# Reading a minibinder interface on a stress-response A/B barrel protein

Let us begin with a lysine. It sat at the end of a helical stretch of our target, Stress-response A/B barrel domain-containing protein, offering both a hydrocarbon stem to pack against and a charged tip for polar partners.

The target sequence: MKALITLTAFLLLMTTAPAADAPYRHVVFFKFKDSASPEQVQSIEKAFIELAKKVETVKSFEWGTNVSPENMNDGFTHCFFVTFADKAGLETYLPHPAHSEFVSKLKPVLDKACVLDYTAR

The starting minibinder, 74 residues long: DDEYEWINYGDNYGIAVKRRKGRLVFAYYHKVEDSDPDNETYYVFFYDRGRDTADDEEYTLDEAIELIEDFMNQ

The predicted pose of the binder on its target:
Amino acid sequence: MKALITLTAFLLLMTTAPAADAPYRHVVFFKFKDSASPEQVQSIEKAFIELAKKVETVKSFEWGTNVSPENMNDGFTHCFFVTFADKAGLETYLPHPAHSEFVSKLKPVLDKACVLDYTAR
Amino acid sequence: DDEYEWINYGDNYGIAVKRRKGRLVFAYYHKVEDSDPDNETYYVFFYDRGRDTADDEEYTLDEAIELIEDFMNQ
């Protein structure tokens, strides 16, 4: 009885744990227009942080600015690293009104974006 | 092929969404916050097949809706 209960509880924990989907990464690089002021750039940084909080499917978020000495960034200065549980999380994020609001603030100051989406291996 | 639906989020944002053979396709307009309050304008964004297109043009609401409907009916 005791061993059977322990095995059942162990199996229930194994069967109730979410199947570990490999994380889905949305990695975004920005190159800002030469005309973008530091204050405008900072406003975008803050807006992206707030966007990541507003979309329920964002599992984690980090960002930073390039400090690589290799000079191979082609004018891209910023990386925003967004993680979802799966592709459906990204598909909720892209059409989300908080995302479109962010894009509307970004467009006047953005020169170029580079985006990599992948399932973690 | 597939029918799309409109979803409006207040006065500032509207999106047309469908799936074509499981693939997400959408387009939206969003009010330009700094536009003339007497002549509000909108940015438009298009997404199909993992490709997006955006331009820096500002449209009236009627223009934005027409562009989106043309895109969604392709």
């Amino acid at each position: 009885m005791k061993a059977l209960i322990t095995l059942t509880a162990f199996l229930l924990l194994m069967t109730t744990a979410p199947a570990a989907d490999a994380p889905y990464r949305h990695v975004v690089f920005f190159k800002f227009k030469d005309s973008a002021s530091p204050e405008q750039v900072q406003s975008i940084e803050k807006a992206f942080i707030e966007l990541a909080k507003k979309v329920e499917t964002v599992k984690s978020f980090e960002w930073g600015t390039n400090v690589s000495p290799e000079n191979m960034n082609d004018g891209f200065t910023h990386c925003f690293f967004v993680t979802f549980a799966d592709k459906a999380g990204l598909e909720t994020y892209l059409p989300h009104p908080a995302h479109s609001e962010f894009v509307s603030k970004l467009k006047p100051v953005l020169d170029k974006a580079c985006v990599l989406d992948y399932t973690a291996r | 092929d597939d029918e799309y639906e409109w979803i409006n989020y207040g006065d500032n944002y509207g999106i047309a969404v469908k799936r074509r053979k499981g693939r997400l396709v959408f387009a939206y307009y969003h009010k330009v916050e700094d536009s003339d309050p007497d002549n509000e304008t909108y940015y438009v964004f298009f997404y199909d097949r993992g490709r997006d297109t955006a331009d820096d043009e500002e449209y009236t609401l009627d223009e934005a809706i027409e562009l989106i409907e043309d895109f969604m009916n392709q």

Every structure and every change in binding described here was computed, and none was measured.

That lysine was Lys107, and the site ran from it past Ser100, Pro97 and Pro95 to Leu94 and Glu91. The binder laid a beta sheet across this surface. Each variant was made from the best design so far, which we will call the parent.

## 1. Tyr13Thr

Binder Tyr13, on the second strand, hydrogen-bonded to the backbone of target Pro95 and rested against Pro97 and Ser100. With threonine there, the variant ranked about the same, and the parent stayed.

Thr13 only grazed target Ser100, and binder His30 lost contact with Glu101, but binder Ile15 reached Pro97. That new packing may have offset the losses.

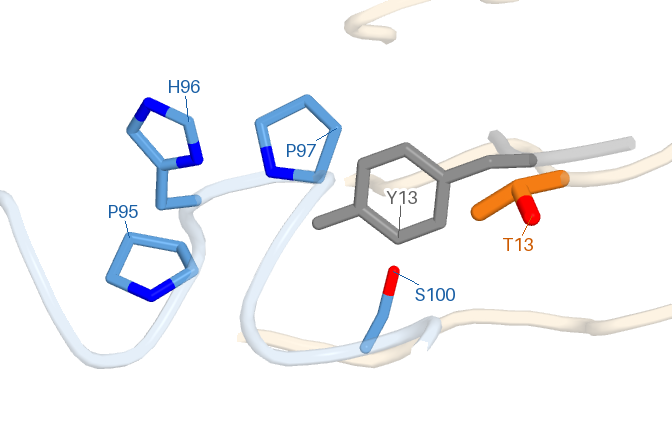
Tyr13Thr, with the old side chain gray, the new one orange, and target Pro95, His96, Pro97 and Ser100 blue. Dashes in these pictures mark polar contacts in a single prediction; a bond that most other predictions lack is treated as absent in the text.

## 2. Asp52Leu

On the binder's fifth strand, Asp52 had no consistent partner on the target. Replacing it with leucine was predicted to weaken binding, so the parent was kept.

The variant could not be placed reliably on the target, which leaves us no contacts to explain the result.

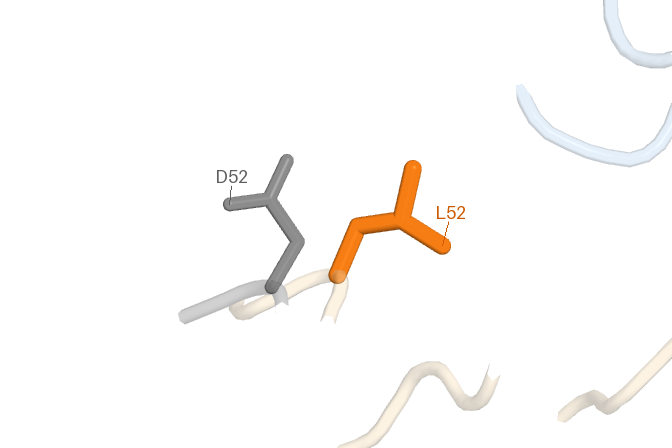
Asp52Leu, with no target residue near enough to draw.

## 3. Ala54Glu

Ala54, in a binder loop, just brushed target Lys107, and glutamate put a negative charge at that position. The variant ranked worse and was set aside.

No dependable binding geometry emerged. Perhaps the longer side chain suited the loop poorly; an opposite charge nearby does not guarantee a salt bridge.

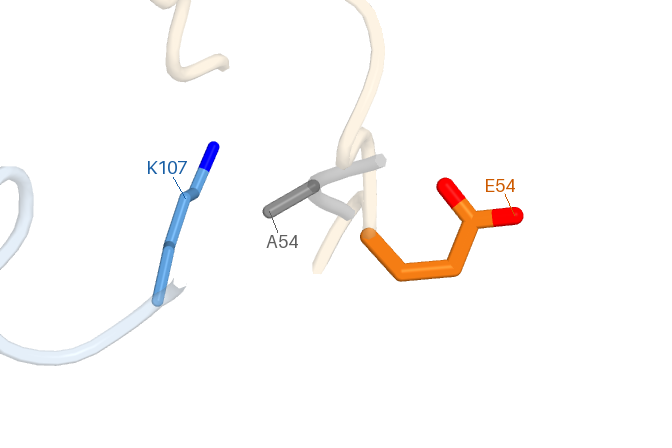
Ala54Glu beside target Lys107.

## 4. Tyr13Leu + Ala54Ser

Here two binder positions changed together: Tyr13, which touched target Pro95, Pro97 and Ser100, and Ala54, at the fringe of Lys107. The modelled interface improved, and this variant became the parent.

Leu13 gave up the hydrogen bond to Pro95 but still covered Pro97 and Ser100, while Ser54 hydrogen-bonded to Lys107. Binder Asp56 gained a salt bridge to that lysine and binder Phe45 met target Val103, although binder Ile15 and His30 let go of Pro95 and Ser100, respectively. Leucine plausibly suited the nonpolar proline ring, and serine the lysine tip, but we cannot divide the credit.

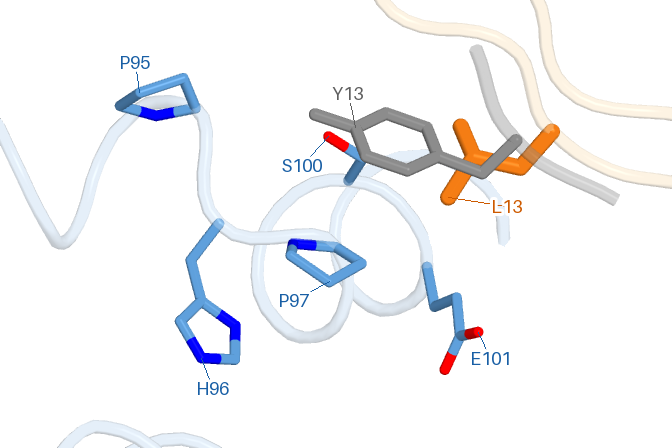
Tyr13Leu among target Pro95, His96, Pro97, Ser100 and Glu101.

## 5. Tyr9Phe + Leu13Tyr

Tyr9, on the binder's first strand, leaned on target Pro97, and binder Leu13 lay against Pro97 and Ser100. Removing the hydroxyl at 9 while restoring tyrosine at 13 was expected to reduce affinity, and neither replacement was kept.

Phe9 still touched Pro97, Tyr13 recovered its hydrogen bond to Pro95, and binder His30 formed one with target Glu101. The binder also shifted, so the added bonds may have come at the price of a poorer overall fit.

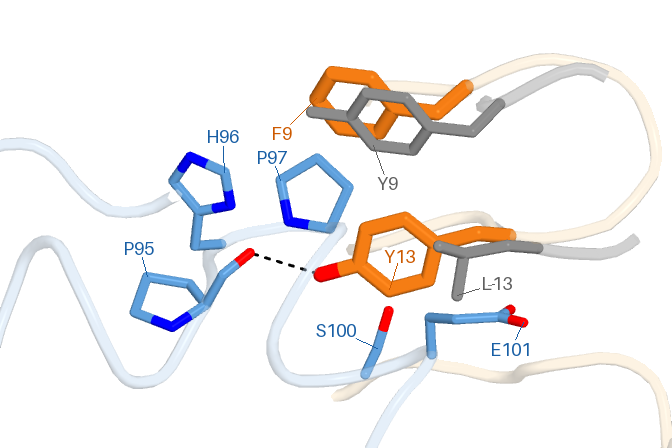
Tyr9Phe + Leu13Tyr with target Pro95, His96, Pro97, Ser100 and Glu101.

## 6. Leu24Tyr

Now we move to the third strand, where binder Leu24 sat against target Glu91. Tyrosine here was predicted to destabilize the complex severely, and the parent stood.

There was no trustworthy placement to inspect. One reasonable guess is that the large ring crowded a space suited to leucine.

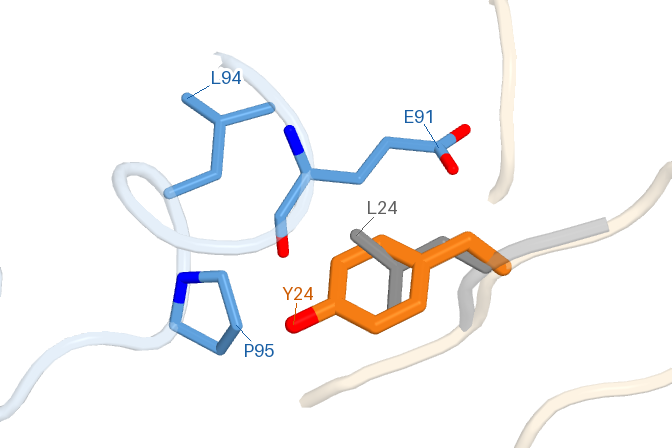
Leu24Tyr, overlaid on the parent's pose, with target Glu91, Leu94 and Pro95.

## 7. Tyr47Gln

Tyr47, on the binder's fourth strand, covered target Leu94. When glutamine took its place, the modelled interface deteriorated, so tyrosine remained.

Gln47 made no lasting contact, and the hydrogen bond between binder Ser54 and target Lys107 disappeared too. A flexible polar amide was probably a poor substitute for a broad ring against leucine.

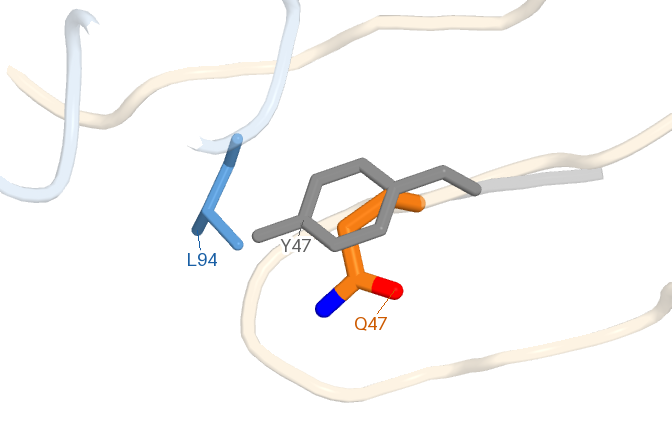
Tyr47Gln next to target Leu94.

## 8. Leu13Ser + Tyr47Val

This variant put serine in place of binder Leu13, which contacted target Pro97 and Ser100, and valine in place of binder Tyr47, the partner of Leu94. It ranked far worse and was dropped.

Its position on the target was uncertain. Shortening both side chains may have stripped packing from separate parts of the site, though their individual costs are unknown.

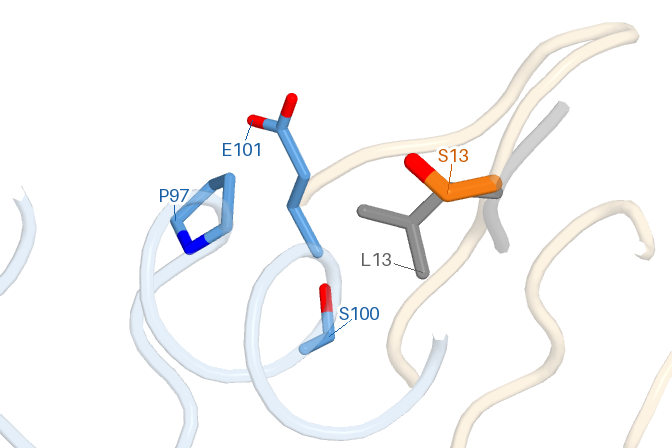
Leu13Ser with target Pro97, Ser100 and Glu101.

## 9. Leu13Ile + Arg19Leu

Both replacements fell on the binder's second strand, where Leu13 met target Pro97 and Ser100 and Arg19 formed a salt bridge with Glu91. Binding was predicted to weaken sharply, leaving the parent in place.

The complex had no reliable arrangement. Leucine cannot form the salt bridge, which makes that loss a suspect, but isoleucine branches closer to the backbone and could also have fitted badly.

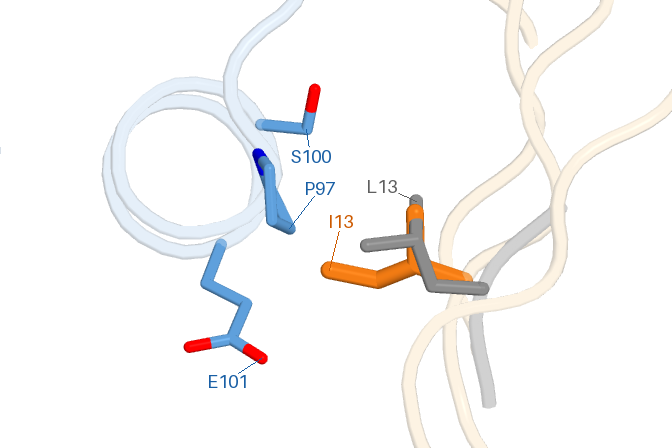
Leu13Ile, superimposed on the parent's pose, with target Pro97, Ser100 and Glu101.

## 10. Tyr9Leu

We return to binder Tyr9 and its contact with target Pro97, this time with leucine as the only replacement. The expected effect was reduced affinity, and Tyr9 was retained.

Leu9 had no steady hold on the target, although binder Leu13 picked up Glu101. Aromatic rings often stack well on proline, and leucine probably lacked the reach or the flat face.

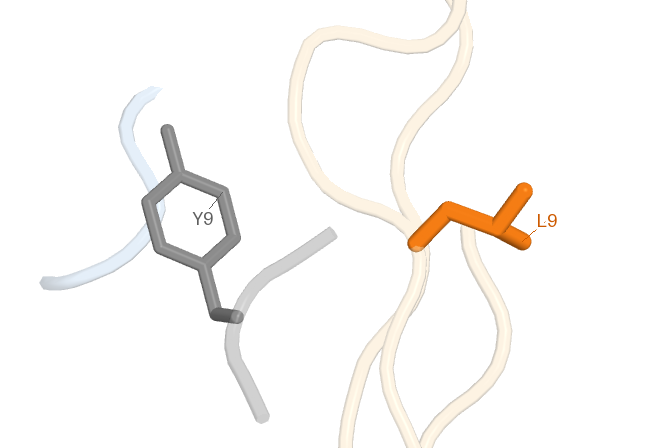
Tyr9Leu, with the parent laid onto the new pose and no target residue close enough to show.

## 11. Glu33Leu

Glu33, in a binder loop, made only glancing contact with target Lys105. The leucine variant ranked worse and went no further.

Leu33 skimmed the same lysine, so the contacts do not explain the difference. Losing a longer-range charge attraction, or exposing a greasy side chain to water, might have mattered.

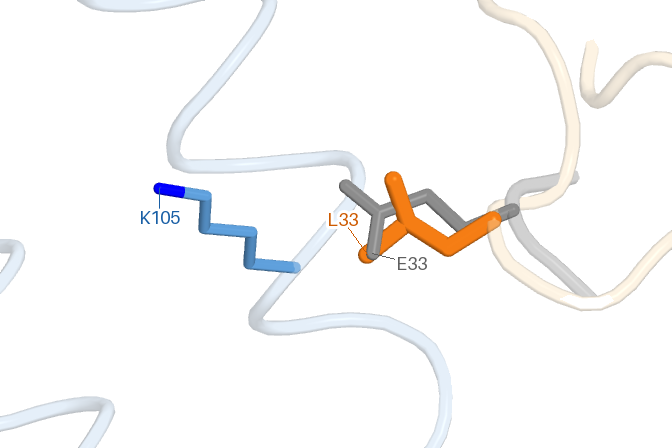
Glu33Leu near target Lys105.

## 12. Leu13Arg + Tyr28Leu

Binder Leu13 lay over target Pro97 and Ser100, while Tyr28, on the binder's third strand, pressed against Ser100 and Val103. With arginine and leucine in their places, the modelled interface deteriorated greatly, and the parent was unchanged.

No convincing pose was found. A charge beside the proline, the loss of the ring at 28, or both could have been responsible.

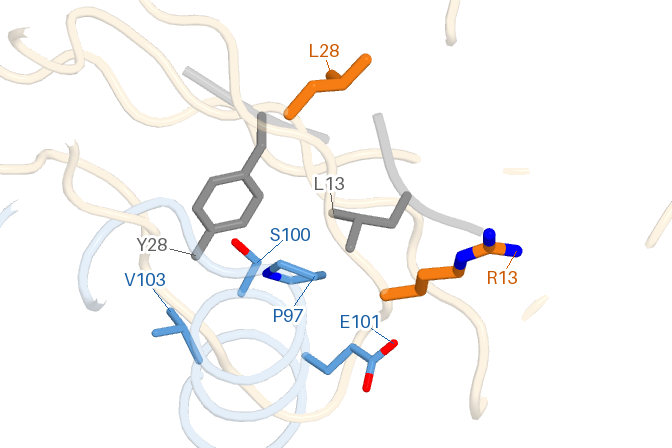
Leu13Arg + Tyr28Leu, placed on the parent's pose, with target Pro97, Ser100, Glu101 and Val103.

## 13. Ile7Lys

Ile7 belonged to the binder's first strand and had no persistent contact with the target. Lysine there was predicted to strengthen binding, and the variant became the new parent.

Lys7 had no persistent contact either, so the interface offers no explanation. A charged residue may simply have suited an exposed position better.

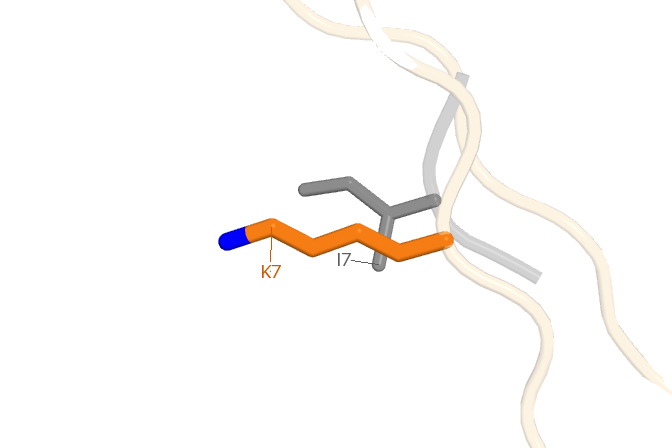
Ile7Lys, with no target residue within drawing distance.

## 14. Arg49Asn

From a binder loop, Arg49 lightly touched target Asp117. Asparagine left predicted binding essentially unchanged and was not carried forward.

Asn49 brushed target Lys87 instead. Binder His30 gained a hydrogen bond to Ser104, while binder Phe45 lost its packing against Val103 and Lys107. Those changes may have balanced out.

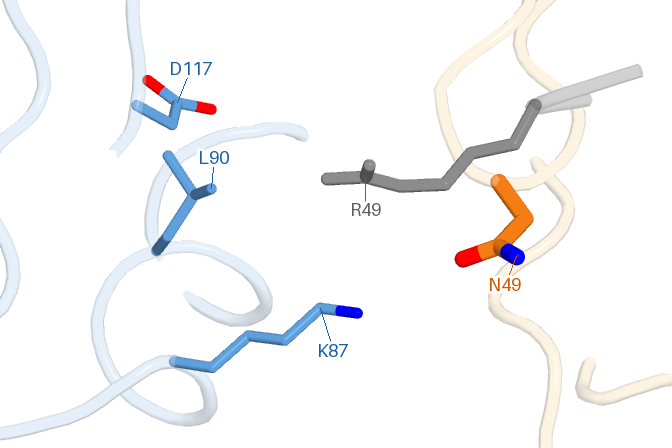
Arg49Asn with target Lys87, Leu90 and Asp117.

## 15. Tyr28Phe

Consider binder Tyr28 again, against target Ser100 and Val103. Phenylalanine kept the ring and removed only the hydroxyl. This replacement was expected to enhance affinity greatly, and it passed into the parent.

Phe28 touched the same residues, and binder His30 gained a hydrogen bond to target Ser104. That bond had also appeared with Arg49Asn without a net benefit, so it may not be the whole story. Possibly the hydroxyl had been partly buried without a good partner, a cost phenylalanine would avoid.

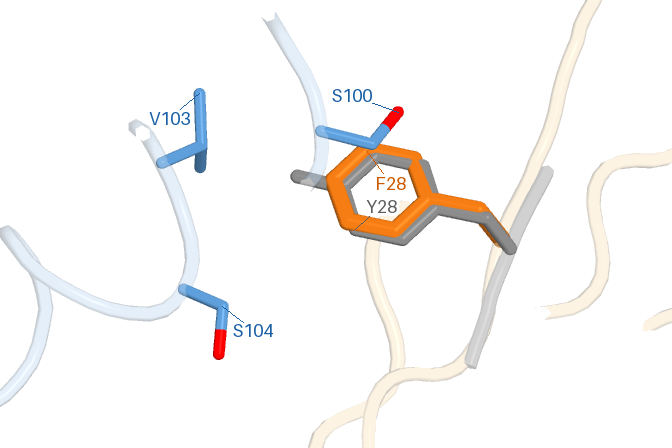
Tyr28Phe facing target Ser100, Val103 and Ser104.

## 16. Asp52Leu

Binder Asp52, on the fifth strand, still lacked a regular target contact when leucine was tried there again. This time the replacement was predicted to stabilize the complex, and it was kept.

Leu52 settled against target Val103, while binder His30 lost its hydrogen bond to Ser104. Recall that the same replacement ranked worse in the starting design. Since then, binder Phe45 and the ring at 28 had come into contact with Val103, perhaps forming a nonpolar cluster that leucine could join. We cannot say which earlier replacement made the difference.

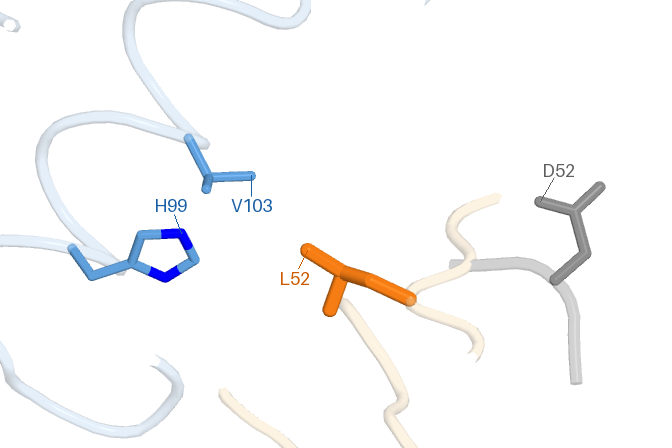
Asp52Leu, with the parent laid onto the new pose, near target His99 and Val103.

## What the target wants from a binder

That last variant was the best overall. It carried Ile7Lys + Tyr13Leu + Tyr28Phe + Asp52Leu + Ala54Ser, ranked far better than the start, and had a confidently predicted interface.

Its sequence: DDEYEWKNYGDNLGIAVKRRKGRLVFAFYHKVEDSDPDNETYYVFFYDRGRLTSDDEEYTLDEAIELIEDFMNQ

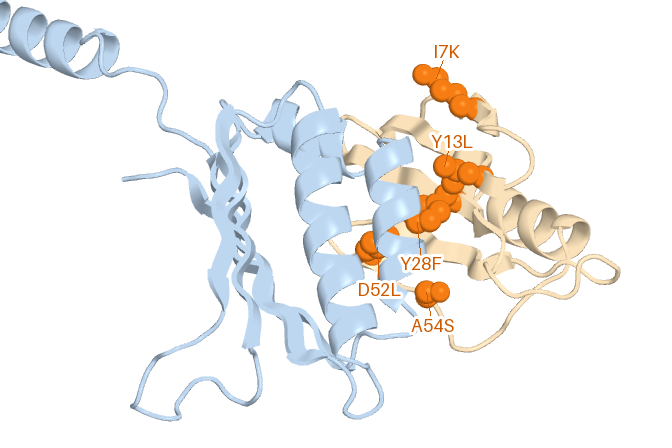
The whole final complex, with the target pale blue, the binder pale orange, and side chains that differ from the start as orange spheres.

So what should we take away? The predictions favored a largely nonpolar sheet face. Around target Val103, that meant binder Phe28, Phe45 and, in the later background, Leu52. Over target Pro97, they favored the ring of binder Tyr9 alongside Leu13 and Ile15; a hydrogen bond from position 13 appeared dispensable. Around target Leu94 and Pro95, the best design kept Leu24 and the aromatic Phe26 and Tyr47.

Polar partners completed the modelled interface: binder Arg19 for target Glu91, binder His30 for Glu101, and the small Ser54 and the backbone of Asp55 for target Lys107. Away from the main contacts, charged residues were preferred to greasy ones at binder positions 7 and 33.

The predictions argued against tyrosine at binder positions 24 and 28, leucine at 9, glutamine at 47 and glutamate at 54. Giving up Arg19, or putting serine or arginine at 13, fared badly too, though each was tested only in a pair. And as position 52 showed, a replacement disfavored in one parent could be favored in another.